The target is a bacterial PemK/MazF family toxin from a type II toxin-antitoxin system.

Target sequence: MNPKPGEVWLVDLGLAAKMRPVVIISRYDPNPPRALVIYVPVTTQYRGSAYEVVLPKFPFLQEGSVANVQGLGSIPSVRLERKLGELSDEVMFNIKQALVFALDLEVDIQQDGSPDADA

Starting nanobody binder, numbered sequentially along its chain: QVQLQESGGGLVQAGGSLRLSCVASGRLSSGDSFVWFRQAPGKERKFVAAIIRGLILSAESVKGRFTISRDNAKNTVHLQMNSLKPEDTAVYYCHSRPADSFDSYWGKGTQVTVSS

Modelled complex:
């Protein structure tokens, strides 16, 4: 089972046998080296932080849902129970921006060798 | 509060090139995102390319053809578009979202038309 980034799945995270929605953020890989997926959990417990992305209304999520990137994790792919739907490009970009913040990512961009790469 | 103004759109033949610019006014930081989206007639707005803290993200459909860059001294973001195809025809929107805010800012868009 090889989910695509942006898919929302119902998964068992092992707490109180309650299924939880998650957003898949790992790249699609038809032959992954390990049977793991990387995800961000969805919750209704909004705290108003930069770690949270408010989700628009979807028929497959409770109203008021947020993606909590501070809850970033990985699970065995066999824990994916059911696909609920997919997020739009804009929402996925907001999640990616929150991940850049949460992981303190920064890259010094090297000048490429193409003459067309000038600013 | 950030205000965005795009420029550089126009009519170009397939295989040609355009450079879009987006001039931002107001507060900017390295954590703020700058994003190009595009919207073809009758279609949903789609992600094209982004730059955040030096990290570049691009849609698969434009990789190798489009290059996003940021000039912090001029508060300007560019999209260099090479090897243009008719399917690149769209209104291109500049978008920015401050790292510490849920608010986002959009430009008014610039039309790109690629003739076959």

Every structure here is predicted, and every binding outcome is computed from those structures rather than measured.

Q: The binder's R97, in CDR3, rests against target N94 and Q97, and its backbone hydrogen-bonds to Q97. Which way does predicted affinity move with R to N at position 97?

A: Downward, so the starting design remains the baseline. The candidate cannot be placed reliably on the target. The shorter asparagine may fail to cover the surface that arginine reaches, but that is uncertain.

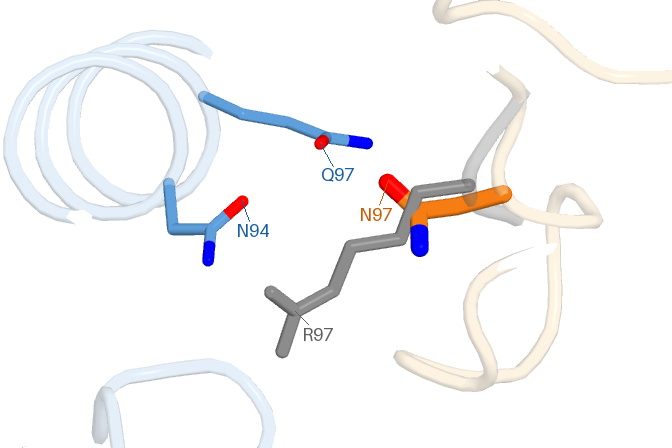
R (gray) to N (orange) at position 97, with the candidate laid onto the earlier pose and target N94 and Q97 in blue. Here and below, any dashes link polar atoms that lie close in one sampled model; only those that persist from model to model count as bonds in the text.

Q: In CDR2, the binder's L55 touches target V107. With L to I at position 55, can the candidate out-bind the baseline?

A: Yes, it is predicted to, and it becomes the baseline. I55 reaches target V100 and L105 as well as V107, suggesting that its branching fits this hydrophobic patch better. The binder shifts, rearranging its contacts with target Q97 and losing the backbone hydrogen bond from its F47 to target D89.

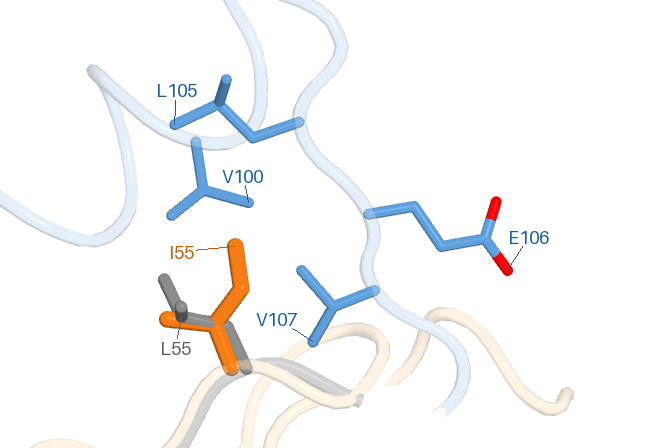
L to I at position 55, beside target V100, L105, E106 and V107.

Q: The binder's F102, in CDR3, lies against target S49. Should F to I at position 102 go into affinity maturation?

A: Optional; predicted binding seems unaffected, and F102 stays. Isoleucine finds no lasting contact. As the pose moves, binder E60 gains a backbone hydrogen bond to target D89, while binder F37 leaves target E90 and binder R97 loses its hydrogen bond to target Q97. The ring at 102 appears dispensable.

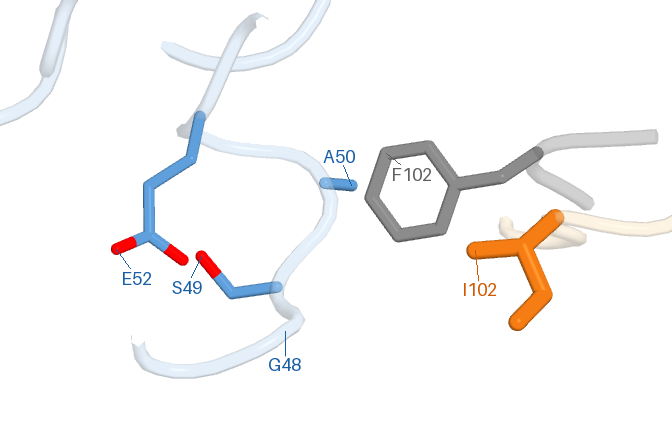
F to I at position 102, beside target G48, S49, A50 and E52.

Q: The baseline's I56, in CDR2, has no consistent contact with the target. Does I to L at position 56 make a poorer binder?

A: No, an equivalent one in the prediction, so the baseline stands. Leucine also lacks a steady partner, which probably explains why branching matters little here.

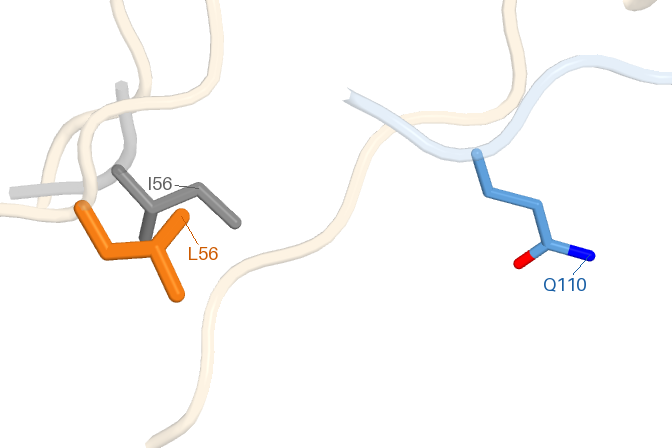
I to L at position 56, with target Q110.

Q: The binder's A50, in CDR2, sits against target F93. With A to L at position 50, would you call the result a stronger or weaker binder?

A: Much weaker, as modelled, and alanine stays. No dependable bound arrangement emerges. The space beside the target's ring likely accommodates a methyl group but not leucine's bulk.

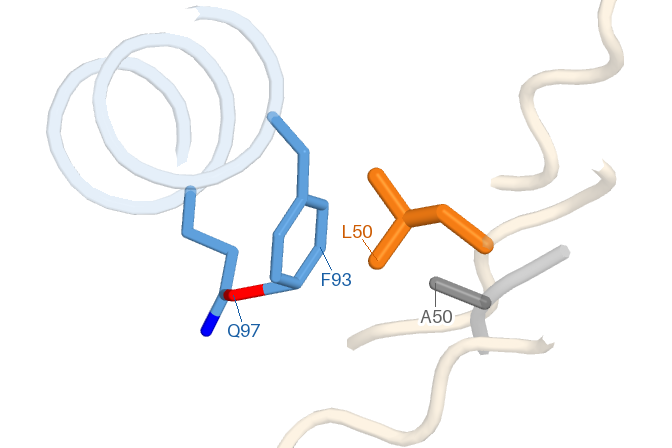
A to L at position 50, beside target F93 and Q97.

Q: The binder's I55 nestles among target V100, L105 and V107. What is the verdict on I to E at position 55: tighter, looser or the same?

A: Far looser, by prediction, and the swap is dropped. The candidate has no convincing placement. Burying a carboxylate among hydrophobic side chains would strip away its water without supplying a charged partner, a plausible cause.

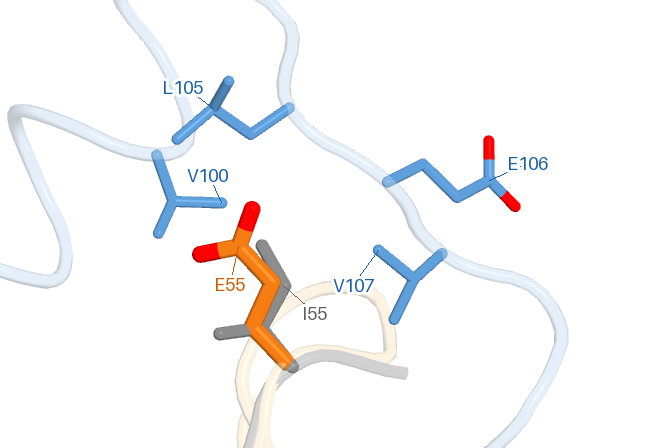
I to E at position 55, with the candidate laid onto the earlier pose beside target V100, L105, E106 and V107.

Q: Starting again from the binder's I55, in contact with target V100, L105 and V107, where does affinity go with I to F at position 55?

A: Predicted affinity goes down, so isoleucine remains. How this candidate sits on the target is uncertain. Phenylalanine keeps the hydrophobic character, but its broad, rigid ring is probably a poor fit for the patch.

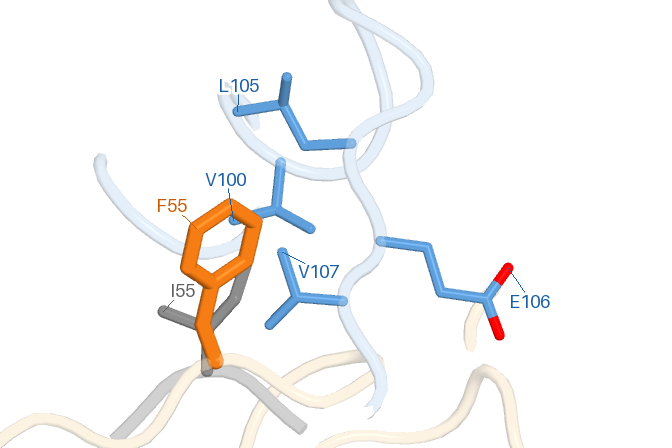
I to F at position 55, beside target V100, L105, E106 and V107.

Q: The binder's A99, in CDR3, makes no sustained target contact. Can a candidate with A to L at position 99 out-bind the baseline?

A: Yes, in the prediction it can, and L99 joins I55 in the baseline. Leucine meets target Q97, V100 and F101, and binder D100 now touches target F101 too, although binder R97 loses its hydrogen bond to target Q97. The longer side chain seems to cover hydrophobic surface beyond alanine's reach.

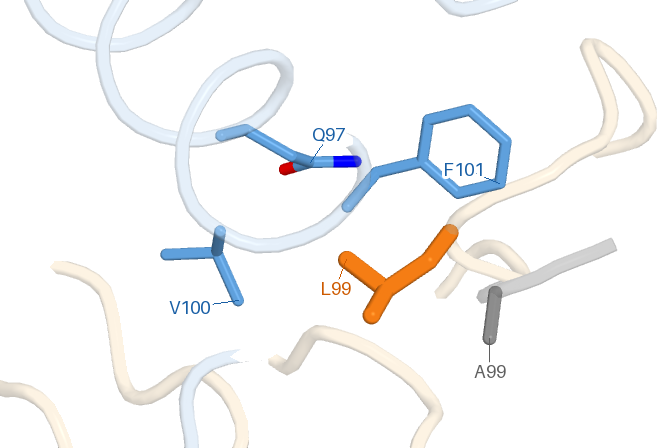
A to L at position 99, beside target Q97, V100 and F101.

Q: In CDR1, the binder's S33 just grazes target Q97. Does S to D at position 33 belong in affinity maturation?

A: No; it seems to undermine predicted binding severely, and serine stays. The complex is no longer modelled with confidence. Losing so light a contact hardly explains this, but aspartate may bring unwelcome charge and bulk close to the target's helix.

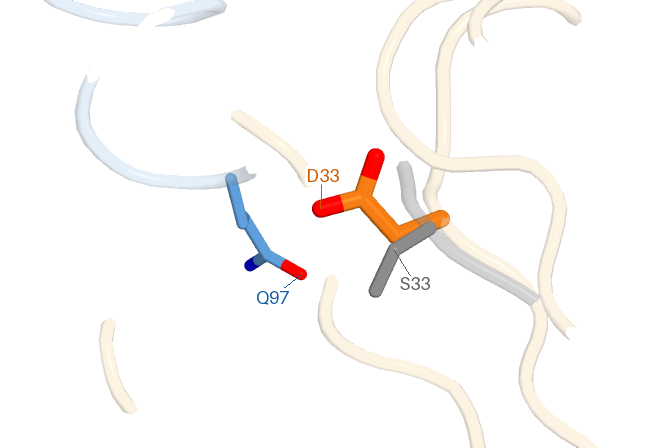
S to D at position 33, with the candidate laid onto the earlier pose beside target Q97.

Q: The binder's S58, in CDR2, has no regular partner on the target. Is the candidate with S to Y at position 58 a poorer binder than the baseline?

A: No, it is computed to be equivalent, and the swap is not carried forward. Even the large tyrosine establishes no lasting contact, so this position probably faces away from the interface.

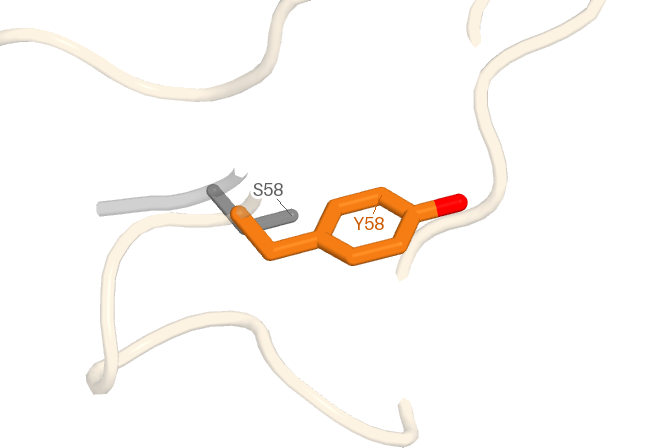
S to Y at position 58, with no target residue close enough to be drawn.

Q: The binder's I55 spans target V100, L105 and V107. Would I to V at position 55 give a stronger or weaker binder?

A: Neither; predicted binding is comparable, and I55 stays. Valine touches only target V100, and binder L99 loses its own contact with that residue. Valine shares isoleucine's branching near the backbone, which may preserve enough of the fit despite its shorter reach.

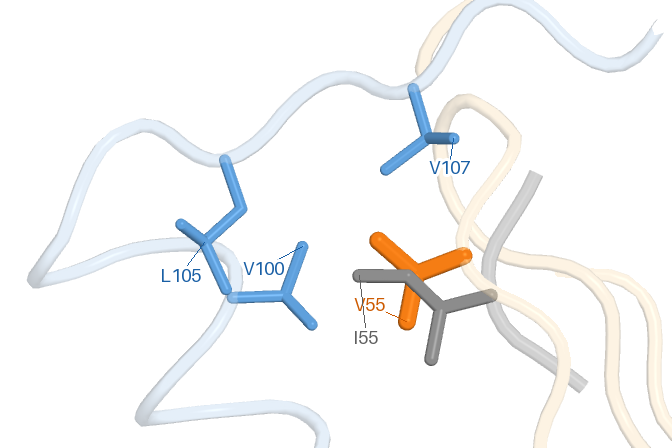
I to V at position 55, beside target V100, L105 and V107.

Q: The binder's R53, in CDR2, forms salt bridges with target D104 and E106 and lies along E106. It also hydrogen-bonds to the backbone of target L105 and pairs backbone to backbone with target V107. Is binding tighter, looser or the same with R to S at position 53?

A: Much looser, as computed, so arginine is kept. No trustworthy pose results. Serine is short and neutral, and presumably cannot replace the salt bridges to this acidic loop.

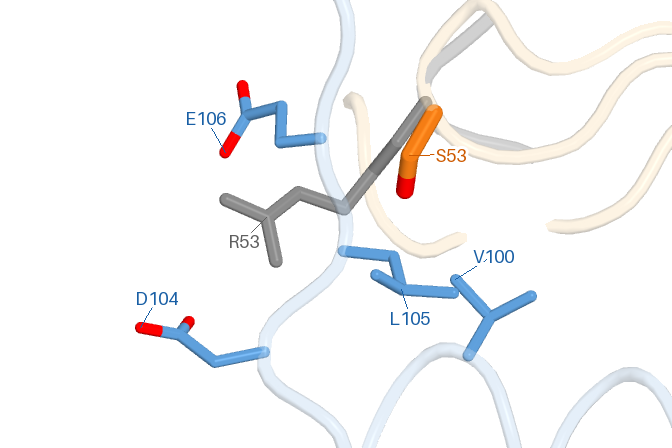
R to S at position 53, beside target V100, D104, L105 and E106.

Q: In the current baseline, binder R97 only brushes target N94 and Q97. In which direction does affinity move with R to S at position 97?

A: Nowhere; predicted affinity stays about level, and the baseline holds. Serine lightly touches target Q97, while binder L99 slips off target V100. Arginine's length and charge appear unnecessary here, so shortness alone is an unlikely explanation for asparagine's setback in the starting design.

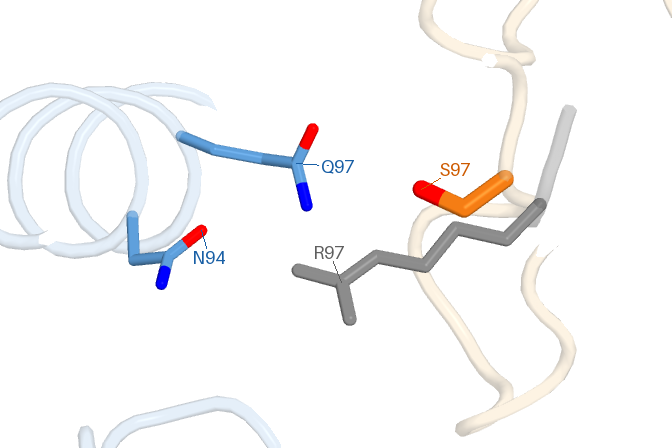
R to S at position 97, beside target N94 and Q97.

Q: The binder's R53 engages the target loop from D104 to V107 through salt bridges and hydrogen bonds. With R to M at position 53, can the candidate out-bind the baseline?

A: No, it is predicted to fall far short and is set aside. Its position on the target is unresolved. Methionine offers much of arginine's length without the charged, hydrogen-bonding tip, suggesting that the tip is what this loop needs.

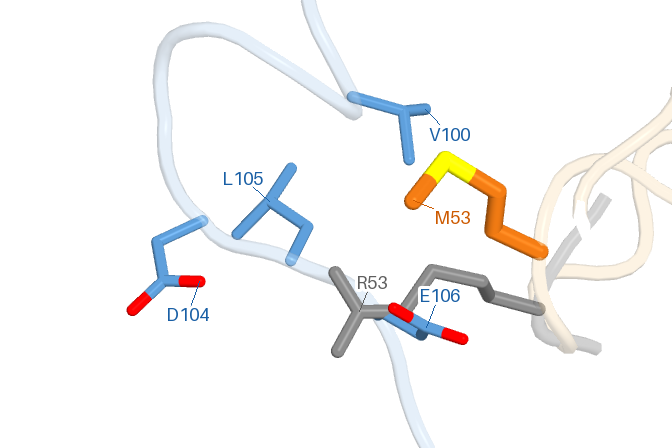
R to M at position 53, beside target V100, D104, L105 and E106.

Q: The binder's L57, in CDR2, leans on target K96. Should affinity maturation take up L to R at position 57?

A: No; it is expected to weaken binding greatly, and leucine stays. The prediction settles on no reliable complex. Leucine can lie along the hydrocarbon stem of the target's lysine, whereas arginine likely brings two positive charges together.

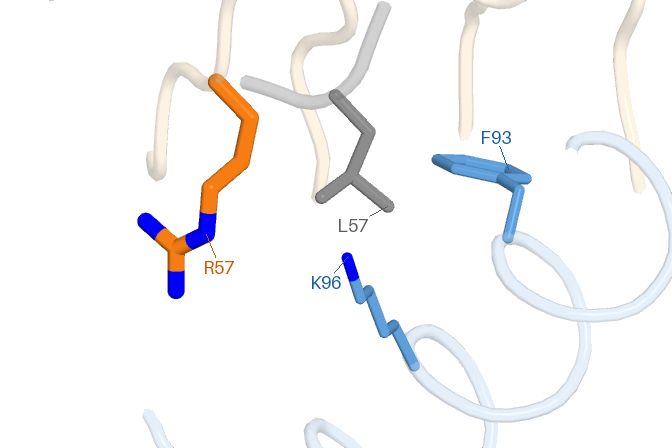
L to R at position 57, beside target F93 and K96.

Q: In CDR2, the binder's I52 fits against F93, Q97 and V100 on the target's helix. Does I to F at position 52 yield a poorer binder?

A: Yes, a far poorer one by prediction, so I52 is retained. No clear binding mode is found. Both side chains are hydrophobic, which points to shape: the ring probably crowds a space that isoleucine already fills.

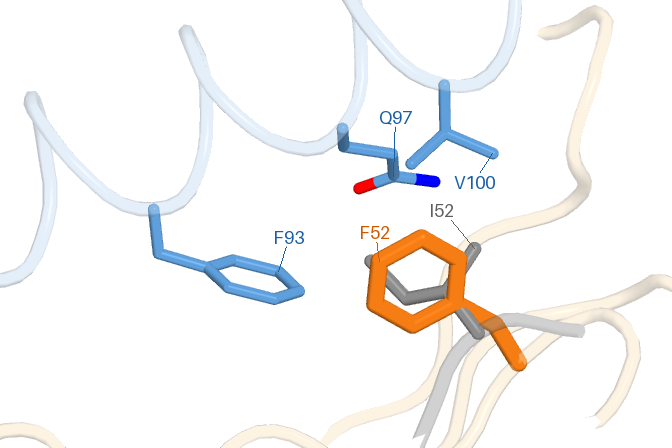
I to F at position 52, beside target F93, Q97 and V100.

Q: The binder's R97 still makes only glancing contact with target N94 and Q97. With R to P at position 97, would you call the binder stronger or weaker?

A: Much stronger, as predicted, and this candidate becomes the baseline. Proline lies against target F93, and its backbone accepts a hydrogen bond from target Q97. The pose adjusts so that binder F37 reaches target D89, binder L99 trades target V100 for target A50, and binder D100 leaves target F101.

Proline's ring may both complement the aromatic surface and stiffen the base of CDR3 in a useful shape. Neither asparagine nor serine would offer those features.

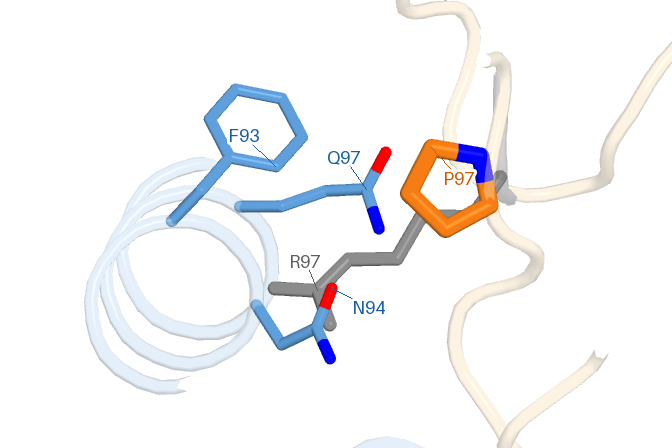
R to P at position 97, with the old binder laid onto the new pose beside target F93, N94 and Q97.

Q: The binder's R53 keeps its salt bridges to target D104 and E106 and its hydrogen bonds to that loop, and now also touches target V100. What is your verdict on R to Y at position 53: tighter, looser or the same?

A: Far looser in the prediction, and the baseline is unchanged. The candidate lacks a credible bound pose. Tyrosine is large and can hydrogen-bond, but like serine and methionine it is neutral, again suggesting a need for positive charge.

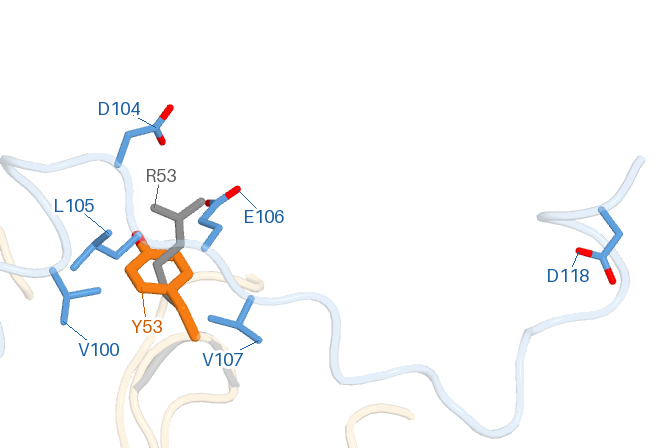
R to Y at position 53, beside target V100, D104, L105, E106, V107 and D118.

Q: The binder's A50 remains tucked against target F93. Which way does affinity move with A to P at position 50?

A: Sharply downward, as computed, and alanine is kept. The binder cannot be positioned with confidence. Proline removes a backbone hydrogen-bond donor and restricts the chain, so it may distort the start of CDR2 or, like leucine, crowd the target's ring.

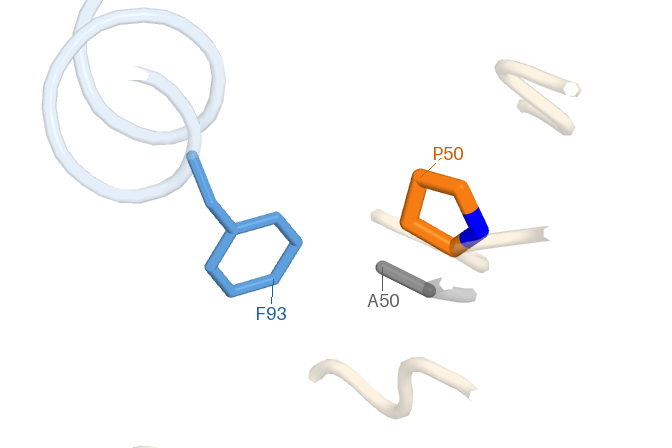
A to P at position 50, beside target F93.

The best design overall carries L to I at position 55, R to P at position 97 and A to L at position 99. It is predicted to bind far better than the start, and its interface is modelled with confidence.

Final sequence: QVQLQESGGGLVQAGGSLRLSCVASGRLSSGDSFVWFRQAPGKERKFVAAIIRGIILSAESVKGRFTISRDNAKNTVHLQMNSLKPEDTAVYYCHSPPLDSFDSYWGKGTQVTVSS

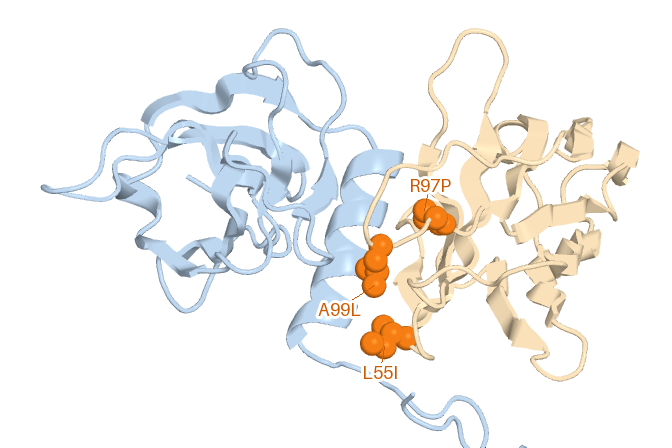
The whole final complex, with the target pale blue, the binder pale orange and the side chains that differ from the start as orange spheres.

The predictions favor a binder that fits closely along the target's helix around F93, Q97, V100 and F101. A small alanine at binder position 50 and isoleucine at 52 suit this face, joined by proline at 97 against target F93 and leucine at 99 reaching target F101. Serine at 33 hydrogen-bonds to target Q97, and leucine at 57 covers target K96. Binder V35, F37, F47 and W106 add contacts around target D89, E90 and F93, though no swap tests them.

At the adjoining target loop, the predictions favor arginine at binder position 53, facing target D104 and E106. They also favor a compact, branched hydrophobic residue at 55, where isoleucine meets target V100, L105 and V107 and valine does about as well. The swaps tried at binder positions 56, 58 and 102 make little difference.

To preserve predicted binding, avoid neutral replacements at binder position 53, negative charge at 33 or 55, and positive charge at 57. The predictions also disfavor phenylalanine at 52 or 55, asparagine at 97, and leucine or proline at 50.